# Fitting an antibody to a Turicibacter excisionase family protein

How does a binder cover a surface where acids, bases and aromatic rings lie side by side? Burying a ring can pay, but burying the charge next to it is costly unless a partner replaces the lost water. That is the problem posed by our target, an excisionase family DNA-binding protein from Turicibacter.

The target sequence: MSKNDLNGETVRKQKLLISDKMNVTIDEAVELMSIGKVTLNKLAEAGYIPSFFVGAKRCFPRWALEEFTRNFVFKRIDLQTLEVSHIDNDYEELVQRLKQDNQVLKNKLDMAKKALA

The starting antibody Fv: VH: QVQLVQSGAEVKKPGASVKVSCKASGYLASAGSSNWMRQAPGQGLEWMGWIILEGGDTTYADKFQGRVTFTLDTSISTAYMELSRLRSDDTAVYYCARINDALYALAYWGQGTLVTVSS VL: DVVMTQSPLSLPVTLGQPASISCRSSQSLLITFVNILLHWYLQKPGQSPQLLIYLASNRASGVPDRFSGSGSGTDFTLKISRVEAEDVGVYYCMQNKNLPFTFGQGTKLEIK

This is the structural model for those sequences.
Amino acid sequence: MSKNDLNGETVRKQKLLISDKMNVTIDEAVELMSIGKVTLNKLAEAGYIPSFFVGAKRCFPRWALEEFTRNFVFKRIDLQTLEVSHIDNDYEELVQRLKQDNQVLKNKLDMAKKALA
Amino acid sequence: QVQLVQSGAEVKKPGASVKVSCKASGYLASAGSSNWMRQAPGQGLEWMGWIILEGGDTTYADKFQGRVTFTLDTSISTAYMELSRLRSDDTAVYYCARINDALYALAYWGQGTLVTVSS
Amino acid sequence: DVVMTQSPLSLPVTLGQPASISCRSSQSLLITFVNILLHWYLQKPGQSPQLLIYLASNRASGVPDRFSGSGSGTDFTLKISRVEAEDVGVYYCMQNKNLPFTFGQGTKLEIK
Repeated sequence: MSKNDLNGETVRKQKLLISDKMNVTIDEAVELMSIGKVTLNKLAEAGYIPSFFVGAKRCFPRWALEEFTRNFVFKRIDLQTLEVSHIDNDYEELVQRLKQDNQVLKNKLDMAKKALA
Repeated sequence: QVQLVQSGAEVKKPGASVKVSCKASGYLASAGSSNWMRQAPGQGLEWMGWIILEGGDTTYADKFQGRVTFTLDTSISTAYMELSRLRSDDTAVYYCARINDALYALAYWGQGTLVTVSS
Repeated sequence: DVVMTQSPLSLPVTLGQPASISCRSSQSLLITFVNILLHWYLQKPGQSPQLLIYLASNRASGVPDRFSGSGSGTDFTLKISRVEAEDVGVYYCMQNKNLPFTFGQGTKLEIK
């Protein structure tokens, strides 16, 4: 939603219009994504989110924003390096879960090998 | 026709500063990012950082942080790289380059600007 | 930083013979299921780098079809099916997935 749409007389219709668009401007993408304009421009220039220009204005296909969201669930992007990692507050629990899963898989493989012998 | 034209070669003394210009033509003039690389004699390519034309946000590689400044003059479609406190190991060819949005790659390169730093 | 490692660093090739250059990244360059942010450049003597291959496998405009790129994840290859005299120069792989953007060390191709 743009600022000239903030007068409120068409309650929430402005948000529906943005959500129905095939392509959104950088300002509309900020509203849809809850990600700042500086960050969105950086991600777009780095190729993380497909975009195109209408004159000097960057625009995003709706599908590109949705795909970005799906691809980065449970991940952290470092804004200085664009390094992608898992969310740190779950790191120790994730490591322990993966160790357990790995051990379970090893045990199943070991049993399968004995059955074939 | 898309082109990047850089300013001419410069000779500087240690401790001085240099400011290299990069003028863009075609659709590159007003959108995207201006990237800066350098190449010391006989060496490989090194990315120095970029400036995003929308809003002027900069990212500098750590090696150059505190010594390099990227600026824009949008009225003449020109980006600038200024490197301060020059040392002899800053002798290099400096390139500006731009990403082609459809390729996601640095497809447009300036001709390079030789900066020589000698005592 | 993402480290890009090229092999070989020096590549003498007989005119008309094939050439192959390897590039390995210290981490995956895949952003989406189709976008691999790995590119190849040729810097001919005295010239600016020129884009040769983008997104691992696509030839840039005007690049002859004797050039091909392949690979995924962290291991990439540039191939020249028949080396010509105009192919002399330094070849760089480059990633622009992470900041800082990084280049391989370069592979100097020479006609022996």

HC and LC mark the binder's heavy and light chains, numbered sequentially along each chain and not by an antibody scheme. Every structure and binding outcome here is a computed prediction, and none is measured. Each mutant is built on and compared with the working design, the best so far.

## LC I31→F

Does LC I31→F help or hurt?

Prediction: Hurts.

In CDR-L1, LC I31 rests against target Y48. With phenylalanine, the model finds no reliable pose, so there are no new contacts to inspect. The ring may be too bulky here. Isoleucine stays.

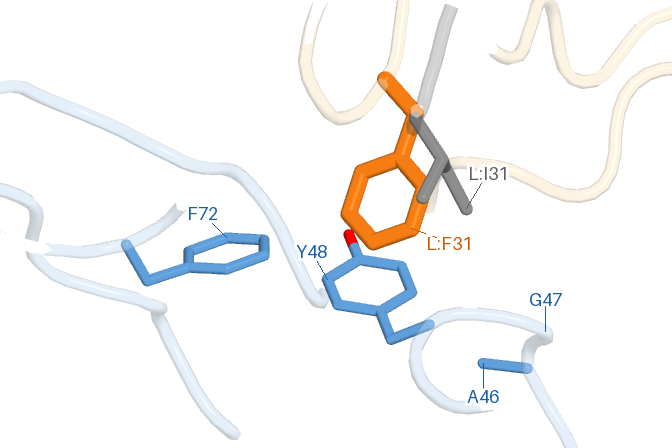
LC I31→F, with the old side chain gray, the new one orange, and target A46, G47, Y48 and F72 blue. These views use one predicted model apiece and draw its polar contacts as dashes; a bond that most other predictions lack is treated as absent in the text.

## HC T59→Y

Would the antibody bind better or worse after HC T59→Y?

Prediction: Worse, apparently.

HC T59, in CDR-H2, hydrogen-bonds to target K42, whereas the mutant cannot be placed with confidence. Tyrosine also has a hydroxyl, but holds it much farther out, on a ring that may not fit. We keep threonine.

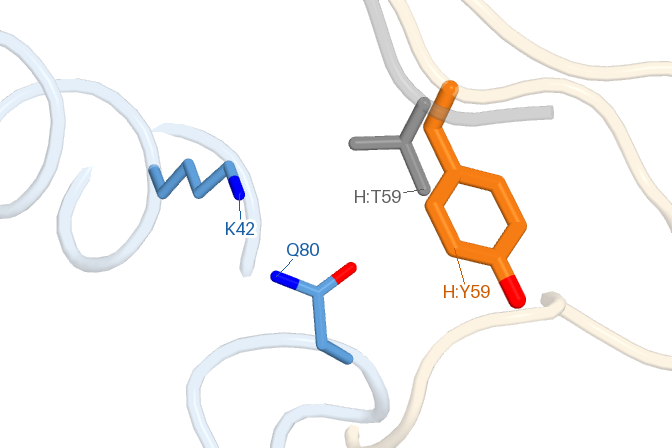
HC T59→Y beside target K42 and Q80.

## LC V34→G

What is your best estimate: does LC V34→G strengthen, weaken or preserve binding?

Prediction: Strengthens, by this estimate.

Neither residue at this CDR-L1 position makes steady contact with the target. Nearby, however, LC I31 gains packing against target G47 and LC T32 a hydrogen bond to the target Y48 backbone, while HC E54 loses its salt bridge to target R58. Glycine's flexibility may let the loop settle differently. The mutation joins the working design.

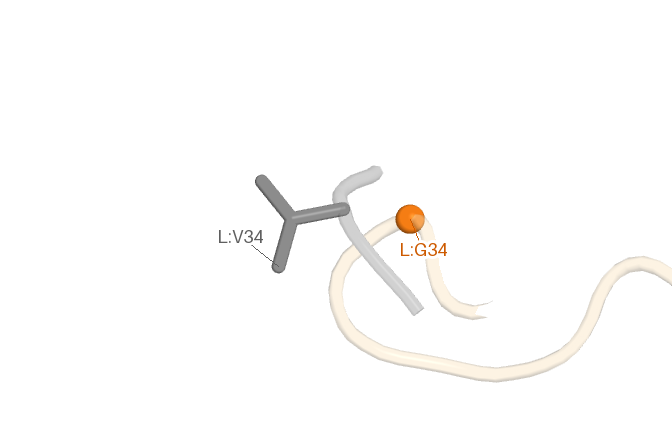
LC V34→G, with no target residue near enough to show.

## HC Y104→L

Does HC Y104→L help or hurt?

Prediction: Helps.

Both side chains lie against target G47 from CDR-H3. Elsewhere, hydrogen bonds disappear between HC T59 and target K42, LC Q27 and target E83, and LC T32 and the target Y48 backbone. The contacts therefore do not explain the gain. Leucine is carried forward.

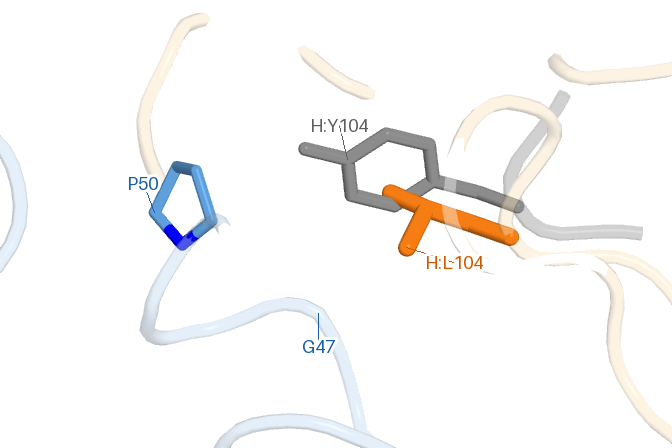
HC Y104→L beside target G47 and P50.

## LC Q27→F

Would binding be better or worse after LC Q27→F?

Prediction: Far worse, apparently.

In the working design, LC Q27 of CDR-L1 only grazes target E83, and the mutant has no dependable pose. A nonpolar ring is a poor partner for a carboxylate, but so faint a contact hardly explains so large a drop. Glutamine stays.

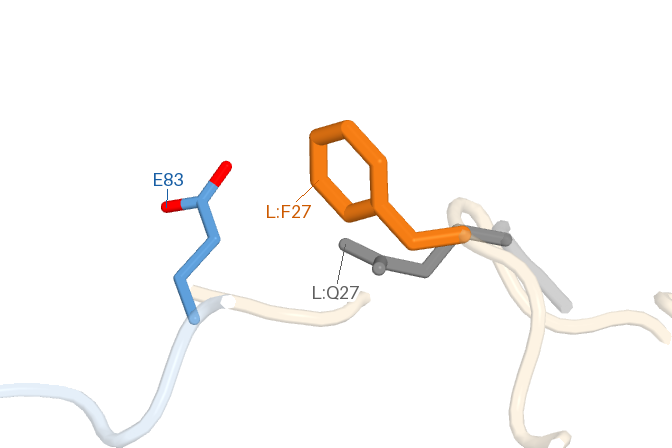
LC Q27→F near target E83.

## HC G32→N

Would you estimate that HC G32→N strengthens, weakens or preserves binding?

Prediction: Weakens it greatly, by this estimate.

HC G32, in CDR-H1, brushes target E45, F53 and R58. With asparagine, the model cannot settle on a placement. There may be no room for a side chain, or the loop may need backbone angles that favor glycine. We retain glycine.

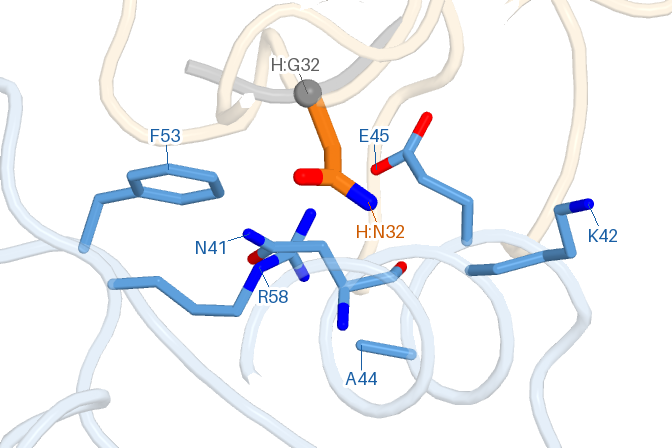
HC G32→N laid onto the earlier design's pose, among target N41, K42, A44, E45, F53 and R58.

## HC D101→H

Does HC D101→H help or hurt?

Prediction: Helps.

This CDR-H3 aspartate touches target F53 and forms a salt bridge with target R58, but it also sits near the negative target E45. Histidine gives up the bridge, keeps the ring contact, and both packs against and hydrogen-bonds to that glutamate. Trading repulsion for a hydrogen bond is the likely benefit.

Elsewhere, HC A31 and HC W50 gain packing with target A56 and A46 respectively, and LC Q27 regains its bond to target E83. HC E54 loses its packing and salt bridge with target K37. Histidine enters the working design.

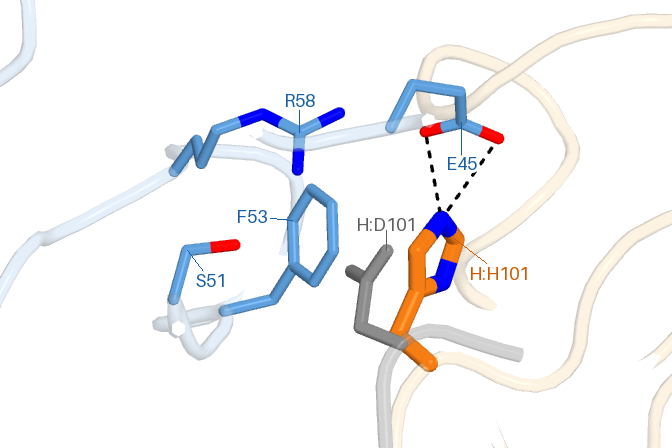
HC D101→H among target E45, S51, F53 and R58.

## HC D57→E

Would the antibody bind better or worse after HC D57→E?

Prediction: Neither, it should be similar.

HC D57, in CDR-H2, touches target V38 and pairs with the charge of target K42. The longer glutamate keeps only the packing. LC T32 also loses packing with target Y48, and LC F33 with target A64. The salt bridge seems dispensable, but with nothing gained, aspartate stays.

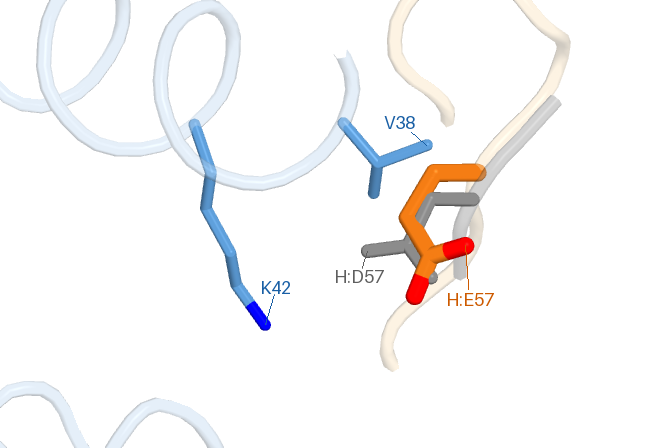
HC D57→E beside target V38 and K42.

## HC S30→N and LC L99→F

What is your best estimate: do HC S30→N and LC L99→F together strengthen, weaken or preserve binding?

Prediction: They strengthen it, by this estimate.

At HC position 30, in CDR-H1, either residue only skims target A56. In CDR-L3, LC F99 keeps leucine's backbone-to-backbone hydrogen bond with target T81 and its packing against target T81 and L82, and also reaches target K42.

Meanwhile, HC Y27 shifts from target F53 to G55, packing there and bonding to the backbone. HC E54 recovers its salt bridge to target K37, and HC A31 loses packing with target A56. Either mutation could be responsible, since neither is tested alone. Both go forward.

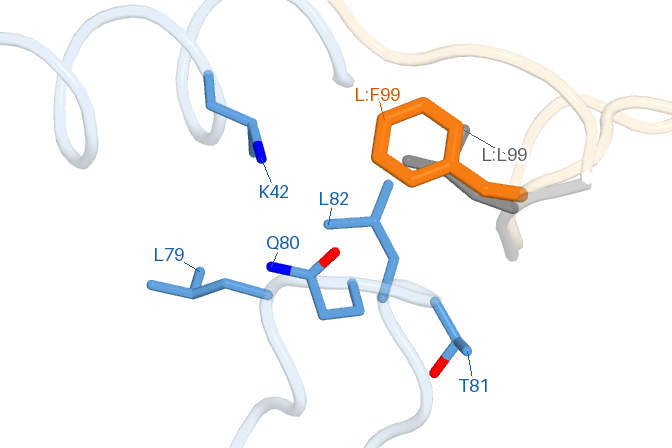
LC L99→F among target K42, L79, Q80, T81 and L82.

## LC T32→W

Does LC T32→W help or hurt?

Prediction: Neither.

LC T32, in CDR-L1, bonds to the target Y48 backbone and lies against target Y48 and F72. Tryptophan keeps the bond, and its packing now covers target E67, F68, N71 and F72. But HC L104 loses packing with target G47, as does LC F33 with target A64, so gains and losses may cancel. Threonine remains.

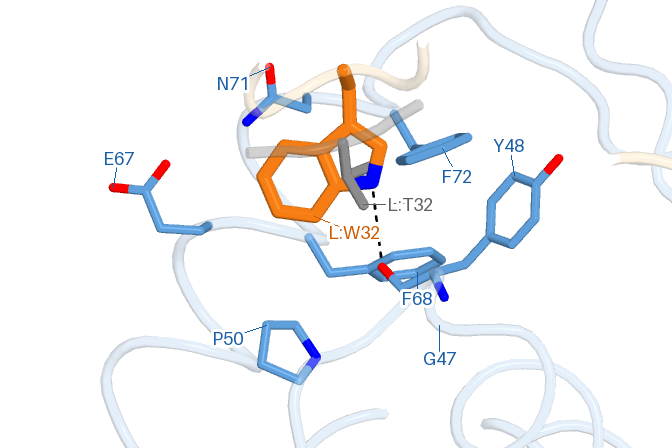
LC T32→W with target G47, Y48, P50, E67, F68, N71 and F72.

## HC S33→L

Would binding be better or worse after HC S33→L?

Prediction: Much worse, apparently.

HC S33, in CDR-H1, holds target E45 through packing and through backbone and side-chain hydrogen bonds. Leucine retains only the packing, probably leaving a carboxylate covered by hydrocarbon. HC Y27 also lets go of target G55, and HC W50 shifts from target A46 to K42. Added packing by HC L28 and HC A31 does not compensate. We keep serine.

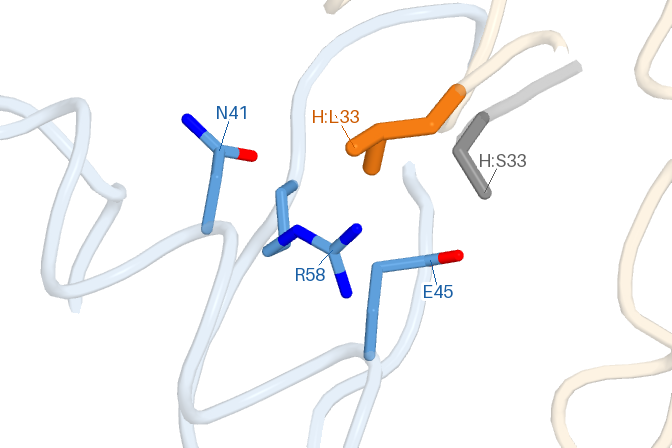
HC S33→L near target N41, E45 and R58.

## HC L104→R

Would you estimate that HC L104→R strengthens, weakens or preserves binding?

Prediction: Preserves it, by this estimate.

Arginine keeps this CDR-H3 contact with target G47 and adds a hydrogen bond to its backbone, while HC I52 gains packing with target E45. In exchange, HC D57 loses its salt bridge to target K42, and LC T32 its bond and packing with target Y48. The trade appears even, and leucine stays.

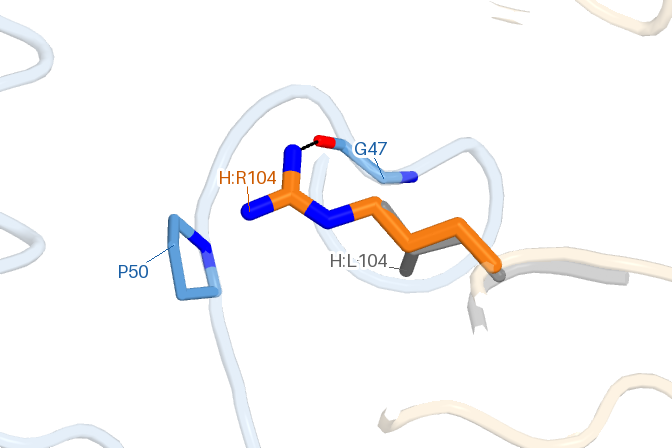
HC L104→R beside target G47 and P50.

## HC S33→N

Does HC S33→N help or hurt?

Prediction: Hurts.

Asparagine preserves serine's hydrogen bonds and packing with target E45. Yet HC I99 loses packing with that glutamate, HC E54 its salt bridge to target K37, and LC K97 its backbone bond to target Y48, though HC L28 and HC I52 gain packing. The loss is milder than with leucine, suggesting that polarity and small size both matter. Serine stays.

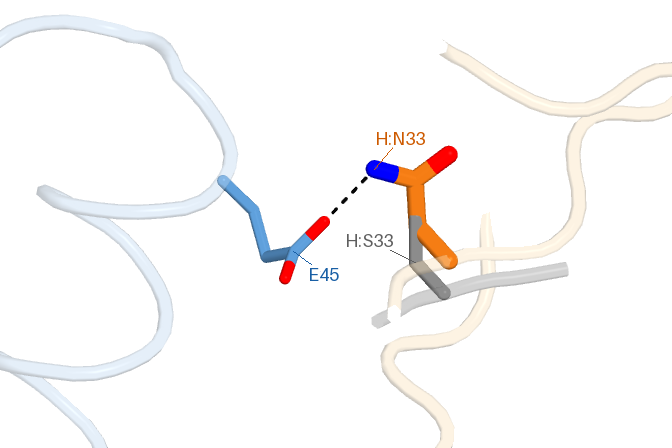
HC S33→N beside target E45.

## HC I52→D

Would the antibody bind better or worse after HC I52→D?

Prediction: Worse, apparently.

HC I52, in CDR-H2, leans on target N41 and K42. Aspartate scarcely reaches the former and makes no salt bridge with the latter. HC Y27 and HC L28 gain contacts with target F53, and HC E54 with target N41, but LC K97 loses its backbone bond to target Y48. This patch seems to prefer nonpolar packing, as much of a lysine is hydrocarbon. Isoleucine remains.

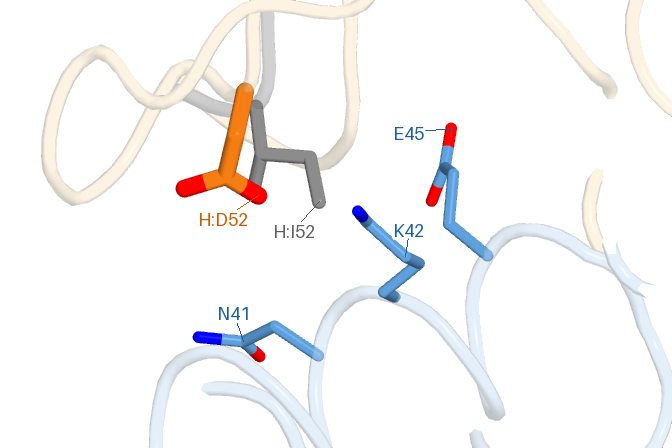
HC I52→D near target N41, K42 and E45.

## What does this target want?

The best design overall carries HC S30→N, D101→H and Y104→L with LC V34→G and L99→F. It is predicted to bind far better than the start, with a confidently modelled interface.

Its sequence: VH: QVQLVQSGAEVKKPGASVKVSCKASGYLANAGSSNWMRQAPGQGLEWMGWIILEGGDTTYADKFQGRVTFTLDTSISTAYMELSRLRSDDTAVYYCARINHALLALAYWGQGTLVTVSS VL: DVVMTQSPLSLPVTLGQPASISCRSSQSLLITFGNILLHWYLQKPGQSPQLLIYLASNRASGVPDRFSGSGSGTDFTLKISRVEAEDVGVYYCMQNKNFPFTFGQGTKLEIK

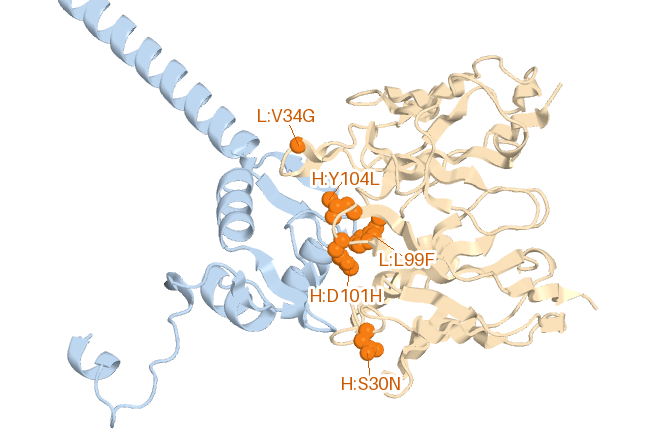
The whole final complex, with the target pale blue, the binder pale orange, and side chains that differ from the start as orange spheres.

The predictions favor neutral hydrogen-bonding partners around target E45: a small serine at HC 33, and histidine over aspartate at HC 101. Around them, they favor nonpolar packing, with HC W50 and HC I52 against the target helix and LC F99 across target K42, T81 and L82, although that phenylalanine shares its credit with HC N30.

At the target's G47–Y48 loop, they favor isoleucine at LC 31, and leucine or arginine over tyrosine at HC 104. LC 32 bonds to the loop's backbone as either threonine or tryptophan. Glycine is preferred at HC 32 and LC 34, despite little or no direct contact.

The predictions argue against larger side chains at HC 32 and HC 33, aspartate at HC 52, and the aromatic replacements at LC 27, LC 31 and HC 59. An added contact is no guarantee of a predicted gain, so ask of each mutation what the rest of the interface gives up.